The target is S-adenosylmethionine decarboxylase proenzyme from a Euryarchaeota archaeon.

Target sequence: MSIGVHLVADLRGVSASKISKLPLMKEIMESAVKSGGLTKIRSHYHQFSPTGVSGVILLAESHLSFHTWPEYGFVALDIFTCGPTENAEAAFEYIIDKLSPVSVEYKKIERGAEFPRGVQKDKSQAAAAIS

Starting nanobody, numbered sequentially rather than by an antibody scheme: QVQLQESGGGLVQAGGSLRLSCAASGRINYIFYMGWYRQAPGKERELVATISLTGRTKYADSVRGRFTIARDNAKNTVYLQMNSLNPEDTAVYYCNADIVSEDRPGLHDYWGQGTQVTVSS

Here is the predicted structure of the unmutated complex.
């Protein structure tokens, strides 16, 4: 039981061409959010010179952030969610699939483990077997 | 050199349980997905269950609620707990995994040789 889950990963051996420039990174990360069924509120990205991108996407459920080091083929990635863990996991898997790293170091960290996360038992679940 | 080895198949009475295991061996960097497919005589191979690197699972509708997939990343092993078996579950069960290995670049698809599960009525 926990308030949320933090997915943290180091991706290594990523092609520099995939992680050098803002347009492609934005496309990948925005698509990952959509693919995972996460709800974007807003995002901010920064292009470093000559290469490298950092970004953050504020989500209704929390956030996604990333930093790239094309010179090392390395991406630092995290997704925090107070919503369904499956959504964040799907977004993360999309990113791994698109970036095709040679290796992945991954941790799933429970946040606020002493507090219940499922407290959002709202009326929409009770009112409808509607999809 | 990456190899998948299934175990745990056999003959069981309807209503019974079996647990299948599949161990991946070789010089593995990571396993993106592991899972189980099955093929009954005269039928196409069908998905049973998968589990991703992050632990996200998918199940065929025909086995949902009866089968549980789990993975032990330390042992590069996937398990399929099969409960409430019926004769329609009779098939050869194949382990499948998408793996990035040290032996060659990129993600590659691997299959085990299969293990027979027979459910008698």
């Amino acid at each position: 039981m926990s308030i949320g889950v933090h997915l943290v990963a180091d991706l290594r051996g990523v092609s520099a061409s995939k992680i050098s420039k803002l347009p492609l990174m934005k496309e990948i990360m925005e698509s990952a959010v959509k693919s995972g069924g996460l709800t974007k509120i807003r995002s901010h990205y920064h292009q470093f010179s000559p290469t490298g991108v950092s970004g953050v996407i504020l989500l209704a459920e929390s956030h996604l952030s990333f930093h790239t080091w094309p010179e090392y083929g390395f991406v630092a990635l995290d997704i925090f969610t107070c919503g369904p863990t499956e959504n964040a996991e799907a977004a993360f898997e999309y990113i791994i699939d698109k970036l095709s790293p040679v290796s992945v170091e991954y941790k799933k960290i429970e946040r606020g483990a002493e507090f219940p996360r499922g407290v959002q038992k709202d009326k929409s679940q009770a009112a409808a077997a509607i999809s | 050199q990456v190899q998948l080895q299934e175990s745990g198949g056999g003959l069981v009475q309807a209503g019974g349980s079996l647990r299948l295991s599949c161990a991946a061996s070789g010089r593995i960097n990571y396993i993106f997905y592991m899972g189980w497919y099955r093929q009954a005589p005269g039928k196409e191979r069908e998905l049973v269950a998968t589990i991703s690197l992050t632990g996200r699972t998918k199940y065929a509708d025909s086995v949902r609620g009866r089968f549980t997939i789990a993975r032990d990343n330390a042992k590069n092993t996937v398990y399929l707990q099969m409960n409430s078996l019926n004769p329609e579950d009779t098939a050869v069960y194949y382990c499948n995994a998408d793996i990035v290995s040290e032996d060659r670049p990129g993600l590659h698809d691997y299959w085990g040789q299969g293990t027979q599960v027979t459910v008698s009525s």

Every structure and every effect on binding described here came from computation, not from experiment.

## Candidate 1: Y30L

The binder's Y30, in CDR1, lay against target residues P101, V102, S103 and V104, where a loop runs into a strand, and hydrogen-bonded to the backbone of P101. Y30L was predicted to fall far short of the starting nanobody, which remained the working design. The variant could not be placed reliably on the target. Leucine is hydrophobic but lacks both the ring and the hydroxyl of tyrosine, and either loss could have been responsible.

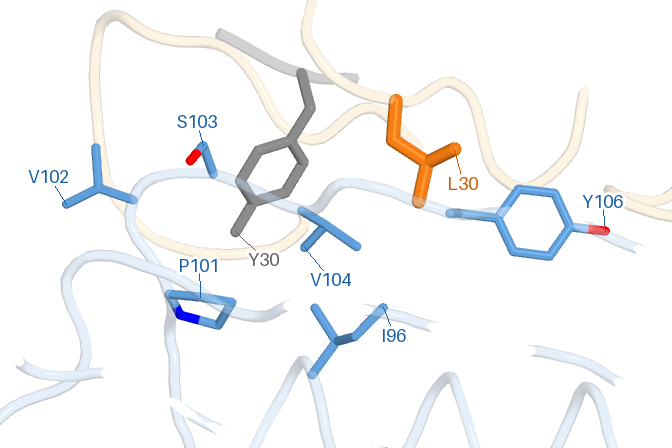
Y30L beside target residues I96, P101 to V104 and Y106, with the old side chain in gray, the new one in orange and the target's residues in blue. In every panel, a dashed line is a polar contact in that particular model; only those that persist from model to model count as bonds in the text.

## Candidate 2: Y30F

Phenylalanine kept the ring that lay along target P101 to V104 and removed only the hydroxyl. Under Y30F, predicted affinity for the target dropped sharply. Again no dependable binding mode emerged. So small a chemical change pointed to the hydroxyl, and its hydrogen bond to the target backbone, as an important part of the tyrosine's contribution.

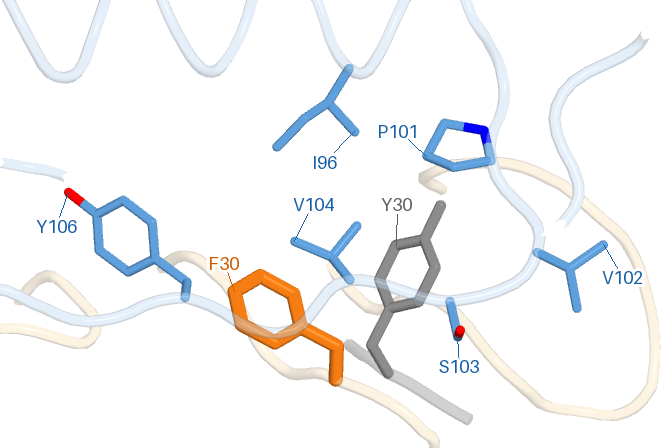
Y30F with target residues I96, P101 to V104 and Y106.

## Candidate 3: F32S

The binder's F32, also in CDR1, rested on E93, I96 and D97 of the target helix. In our computational screen, F32S was predicted to weaken binding greatly. The model of the complex became too uncertain to assign contacts. A small, polar serine probably could not cover target I96 and the carbon stems of the neighboring acidic side chains.

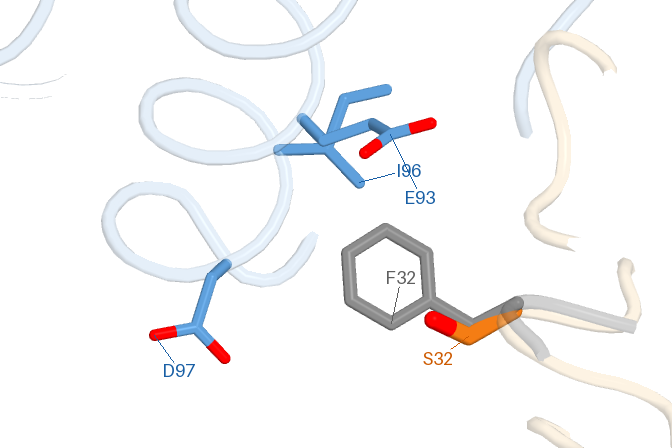
F32S with target residues E93, I96 and D97.

## Candidate 4: R56L

In CDR2, the binder's R56 ran along target helix residues E86, E89 and A90 and formed a salt bridge with E93. R56L was predicted to underperform the working design by a wide margin. No trustworthy arrangement of the two proteins was found. Leucine offers a nonpolar surface but no charge, which likely made it a poor partner for this cluster of glutamates.

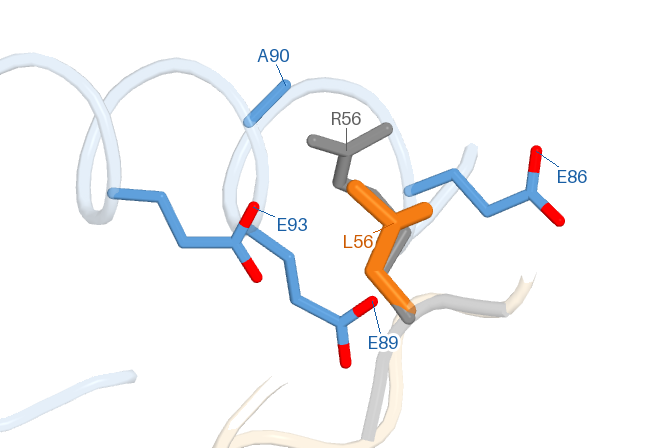
R56L, laid onto the earlier design's pose, with target residues E86, E89, A90 and E93.

## Candidate 5: Y30I

Isoleucine, branched close to the backbone, replaced the tyrosine that spanned target P101 to V104. Under Y30I, computed affinity fell steeply, and the binder's position on the target was left unresolved. Leucine, phenylalanine and isoleucine differ in shape, but none can donate a side-chain hydrogen bond. That shared deficiency was the simplest explanation for all three results.

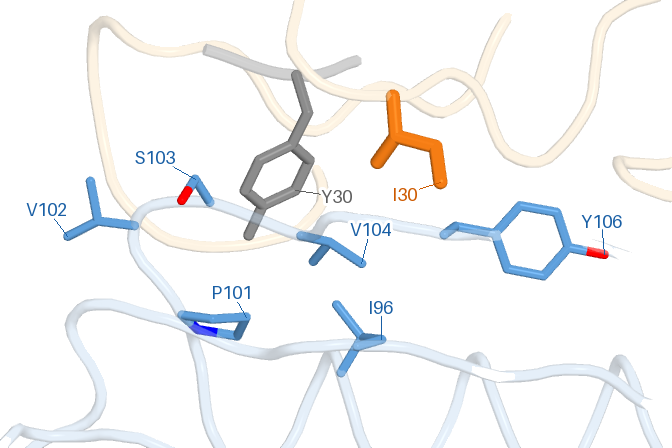
Y30I with target residues I96, P101 to V104 and Y106.

## Candidate 6: R56H

Histidine took the place of the arginine paired with target E93. The screen predicted that R56H would weaken binding severely, and it yielded no convincing complex. Histidine can form hydrogen bonds, but it is shorter than arginine and mostly uncharged at neutral pH, so it was unlikely to reproduce the salt bridge.

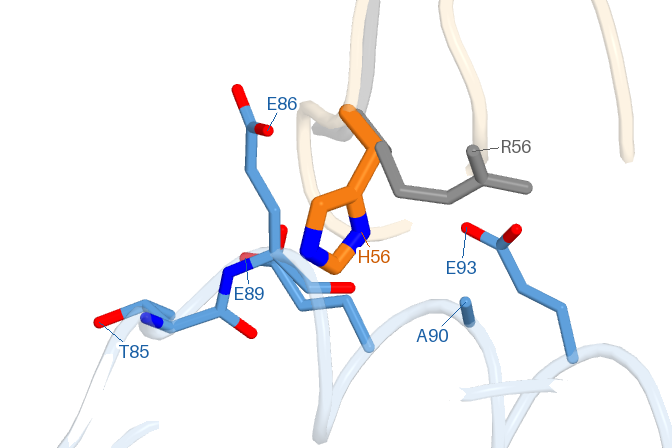
R56H, laid onto the earlier design's pose, with target residues T85, E86, E89, A90 and E93.

## Candidate 7: R56K

Lysine preserved the positive charge that the binder's R56 presented to target E86, E89 and E93. R56K was predicted to perform far below the working design, and its placement was also unreliable. Charge alone therefore seemed insufficient. Arginine reaches slightly farther, and its flat guanidinium group can donate several hydrogen bonds at once, a geometry that this site may have required.

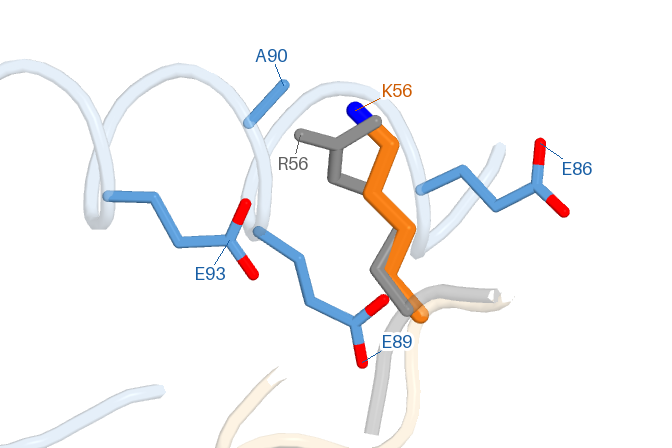
R56K, laid onto the earlier design's pose, with target residues E86, E89, A90 and E93.

## Candidate 8: L53I

The binder's L53, in CDR2, touched I96 on the target helix. Under L53I, predicted affinity went up, and this candidate became the working design. The isoleucine leaned instead against V104 on the target strand. Since the two side chains are isomers, the gain presumably came from shape, with the earlier branch point fitting better where helix and strand meet.

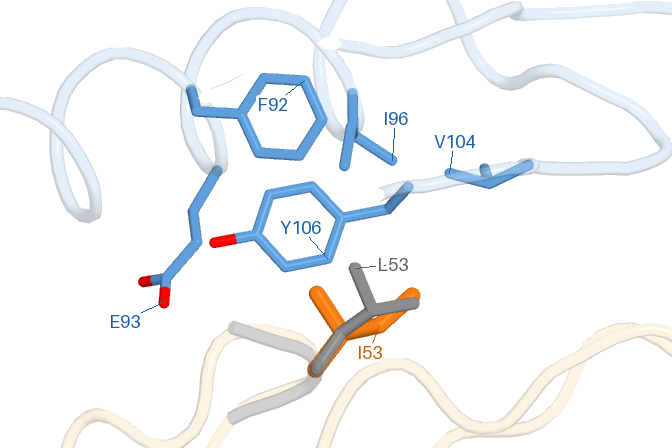
L53I with target residues F92, E93, I96, V104 and Y106.

## Candidate 9: F32L

With I53 in place, leucine replaced the binder's phenylalanine that sat on target E93, I96 and D97. In the screen, F32L was predicted to strengthen binding greatly, and it was carried forward alongside L53I.

L32 touched the same three target residues. Elsewhere, the binder's Y33 gained packing against target E93 and its L107 against target D97, while its I53 lost contact with target V104. A plausible reading was that leucine still covered the helix, as serine could not, but was compact enough to let neighboring binder residues settle closer.

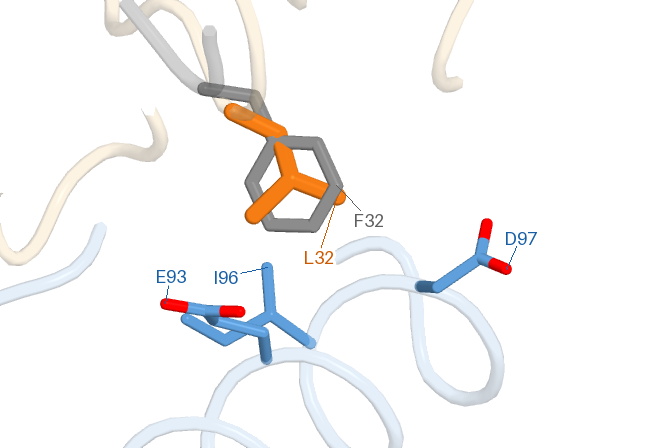
F32L with target residues E93, I96 and D97.

## Candidate 10: I53F

In the working design, the binder's I53 now made a hydrogen bond from its backbone to target Y106. I53F was predicted to underperform that design and was not kept. The ring touched target F92, E93, I96, V104 and Y106, but the backbone hydrogen bond was no longer seen. Its bulk may have pushed CDR2 out of position, so that broader contact did not amount to a better fit.

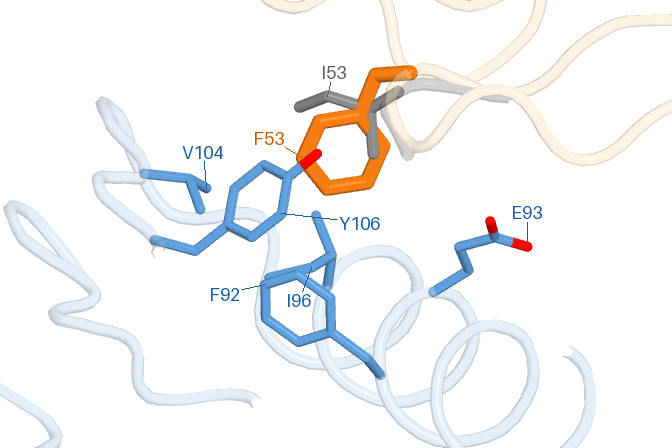
I53F with target residues F92, E93, I96, V104 and Y106.

## Candidate 11: N29A

The binder's N29, in CDR1, lay against target V102 and hydrogen-bonded to its backbone. Under N29A, modelled affinity went down sharply. Alanine only grazed V102 and had no amide with which to keep the bond. Together with the results at binder position 30, this suggested that the exposed backbone in this part of the target called for polar partners.

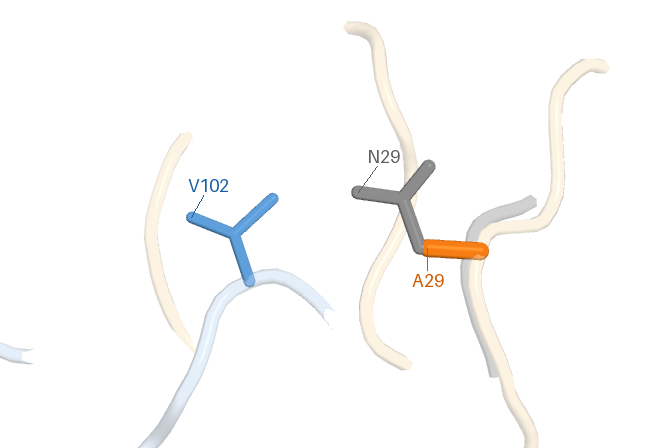
N29A with target residue V102.

## Candidate 12: L32G

Glycine removed the side chain with which the binder's L32 covered target E93, I96 and D97. The screen predicted a large loss of binding for L32G, and no well-defined complex was obtained. As with serine, the helix surface was probably left uncovered, and glycine may also have loosened CDR1.

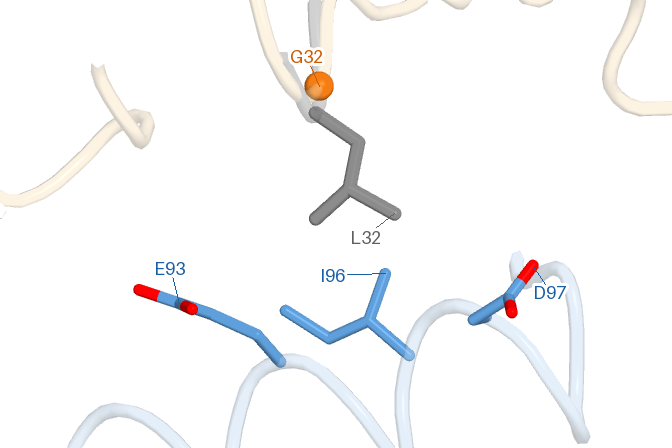
L32G, laid onto the earlier design's pose, with target residues E93, I96 and D97.

## Candidate 13: L32W

Tryptophan put a double ring where the binder's leucine met target E93, I96 and D97. L32W was predicted to trail the working design by a long way, with no credible binding mode. The series suggested a narrow size preference: glycine and serine were too small, tryptophan was too large, and phenylalanine was accommodated less well than leucine.

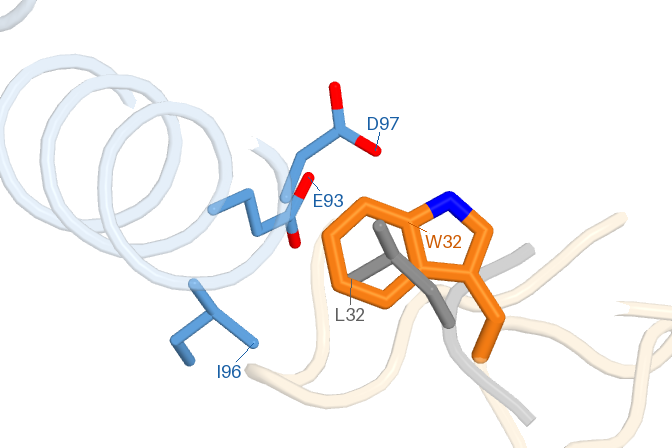
L32W with target residues E93, I96 and D97.

## Candidate 14: R56A

In the working design, the binder's R56 contacted target E86 and A90 and retained its salt bridge to E93. Under R56A, predicted affinity fell heavily. Alanine touched target E89, but all of the arginine's interactions were gone. Like the leucine, histidine and lysine results, this fitted a need for arginine's particular combination of reach, charge and hydrogen bonding.

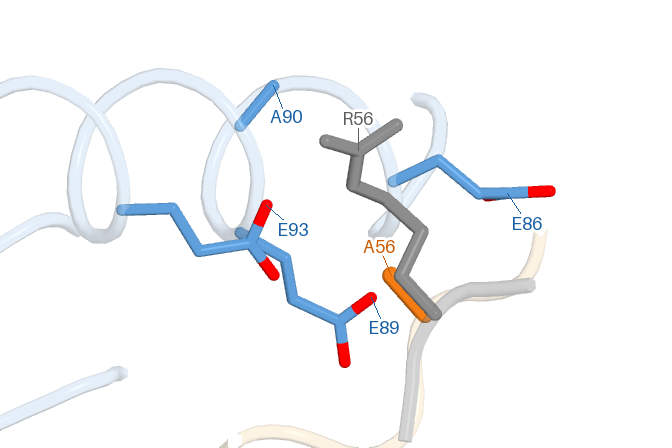
R56A with target residues E86, E89, A90 and E93.

## Candidate 15: L107Y

The binder's L107, in CDR3, rested against D97 near the end of the target helix. In the screen, L107Y was predicted to weaken binding substantially. The tyrosine touched target D97 and S100 and hydrogen-bonded to the backbone of target I96, while the binder's L32 lost its contact with I96. The larger residue may have crowded L32 away from the helix, at a cost that the new bond did not repay.

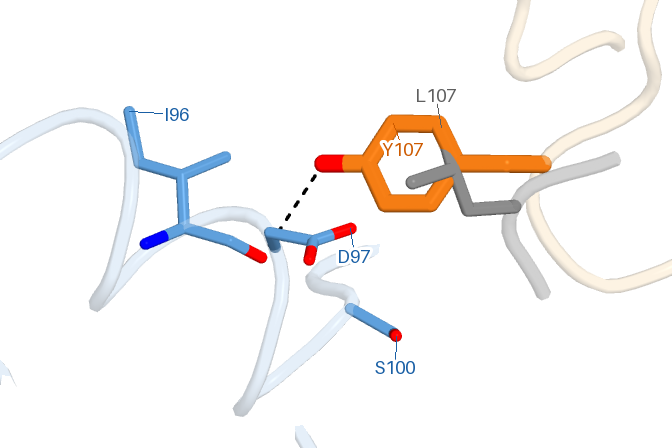
L107Y with target residues I96, D97 and S100.

## Candidate 16: L107D

Aspartate replaced the same binder leucine, next to target D97. L107D was predicted to underperform the working design, though by less than L107Y. The new side chain made no lasting contact with the target, and the binder's D98 now lay close to target D97, which carries the same charge. Lost packing and repulsion probably both contributed.

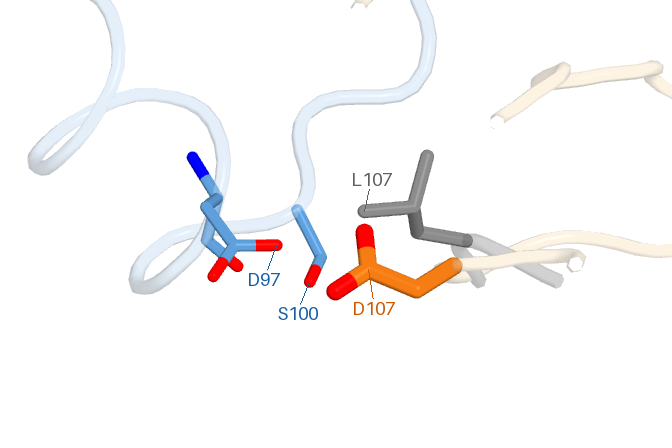
L107D with target residues D97 and S100.

## Candidate 17: S52D

The binder's S52, in CDR2, sat against target E93 and hydrogen-bonded to it. Under S52D, computed affinity went down steeply, and the complex could not be modelled with confidence. Aspartate exchanged a hydrogen-bond donor for a negative charge directly beside a glutamate, which likely disrupted the polar network around E93.

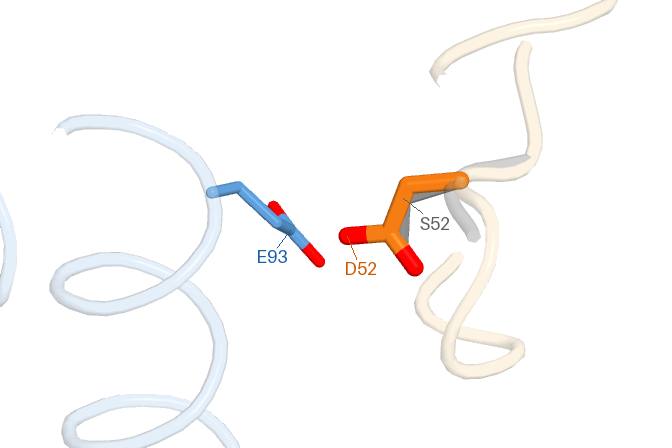
S52D, laid onto the earlier design's pose, with target residue E93.

## Candidate 18: R104E

The binder's R104, in CDR3, had no persistent contact with the target. In the screen, R104E was predicted to leave binding essentially unchanged, and it was not adopted. The glutamate likewise stayed clear of the target, which probably explained why even a charge reversal mattered so little.

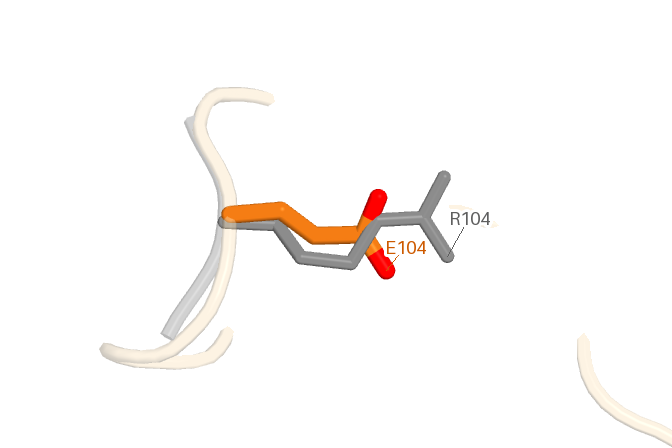
R104E, with no target residue close enough to be drawn.

## The resulting design

The best design overall was candidate 9, carrying L53I and F32L. It had a confidently modelled interface and was predicted to bind far better than the starting nanobody.

Its sequence: QVQLQESGGGLVQAGGSLRLSCAASGRINYILYMGWYRQAPGKERELVATISITGRTKYADSVRGRFTIARDNAKNTVYLQMNSLNPEDTAVYYCNADIVSEDRPGLHDYWGQGTQVTVSS

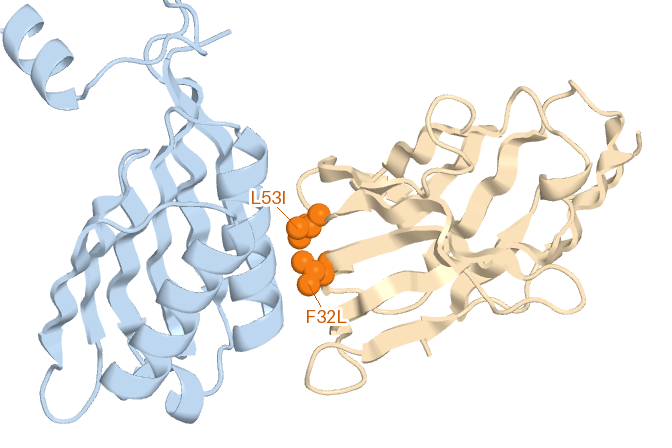
The whole final complex, with the target in pale blue, the binder in pale orange and the side chains that differ from the start as orange spheres.

## What the target wants from a binder

On the acidic target helix, the predictions favored hydrogen-bond donors gathered around E93. The binder's Y33, S52, T54 and R56 all bonded to it, although Y33 and T54 were never varied. Position 56 needed arginine, for which even lysine did not substitute, and position 52 favored its small serine over aspartate.

Along the target's loop and strand, the predictions favored side chains that could bond to the backbone: the binder's N29 for target V102, and its Y30 for target P101. Nonpolar replacements fared much worse at both positions.

Around target I96 and D97 and the adjoining strand, they favored medium-sized aliphatic residues, with leucine at binder positions 32 and 107 and isoleucine at 53. They disfavored bulky rings at all three, very small residues at 32, and acidic side chains facing target E93 or D97. Both predicted gains came from modest changes in hydrophobic shape that preserved the hydrogen bonds to target E93, P101 and V102.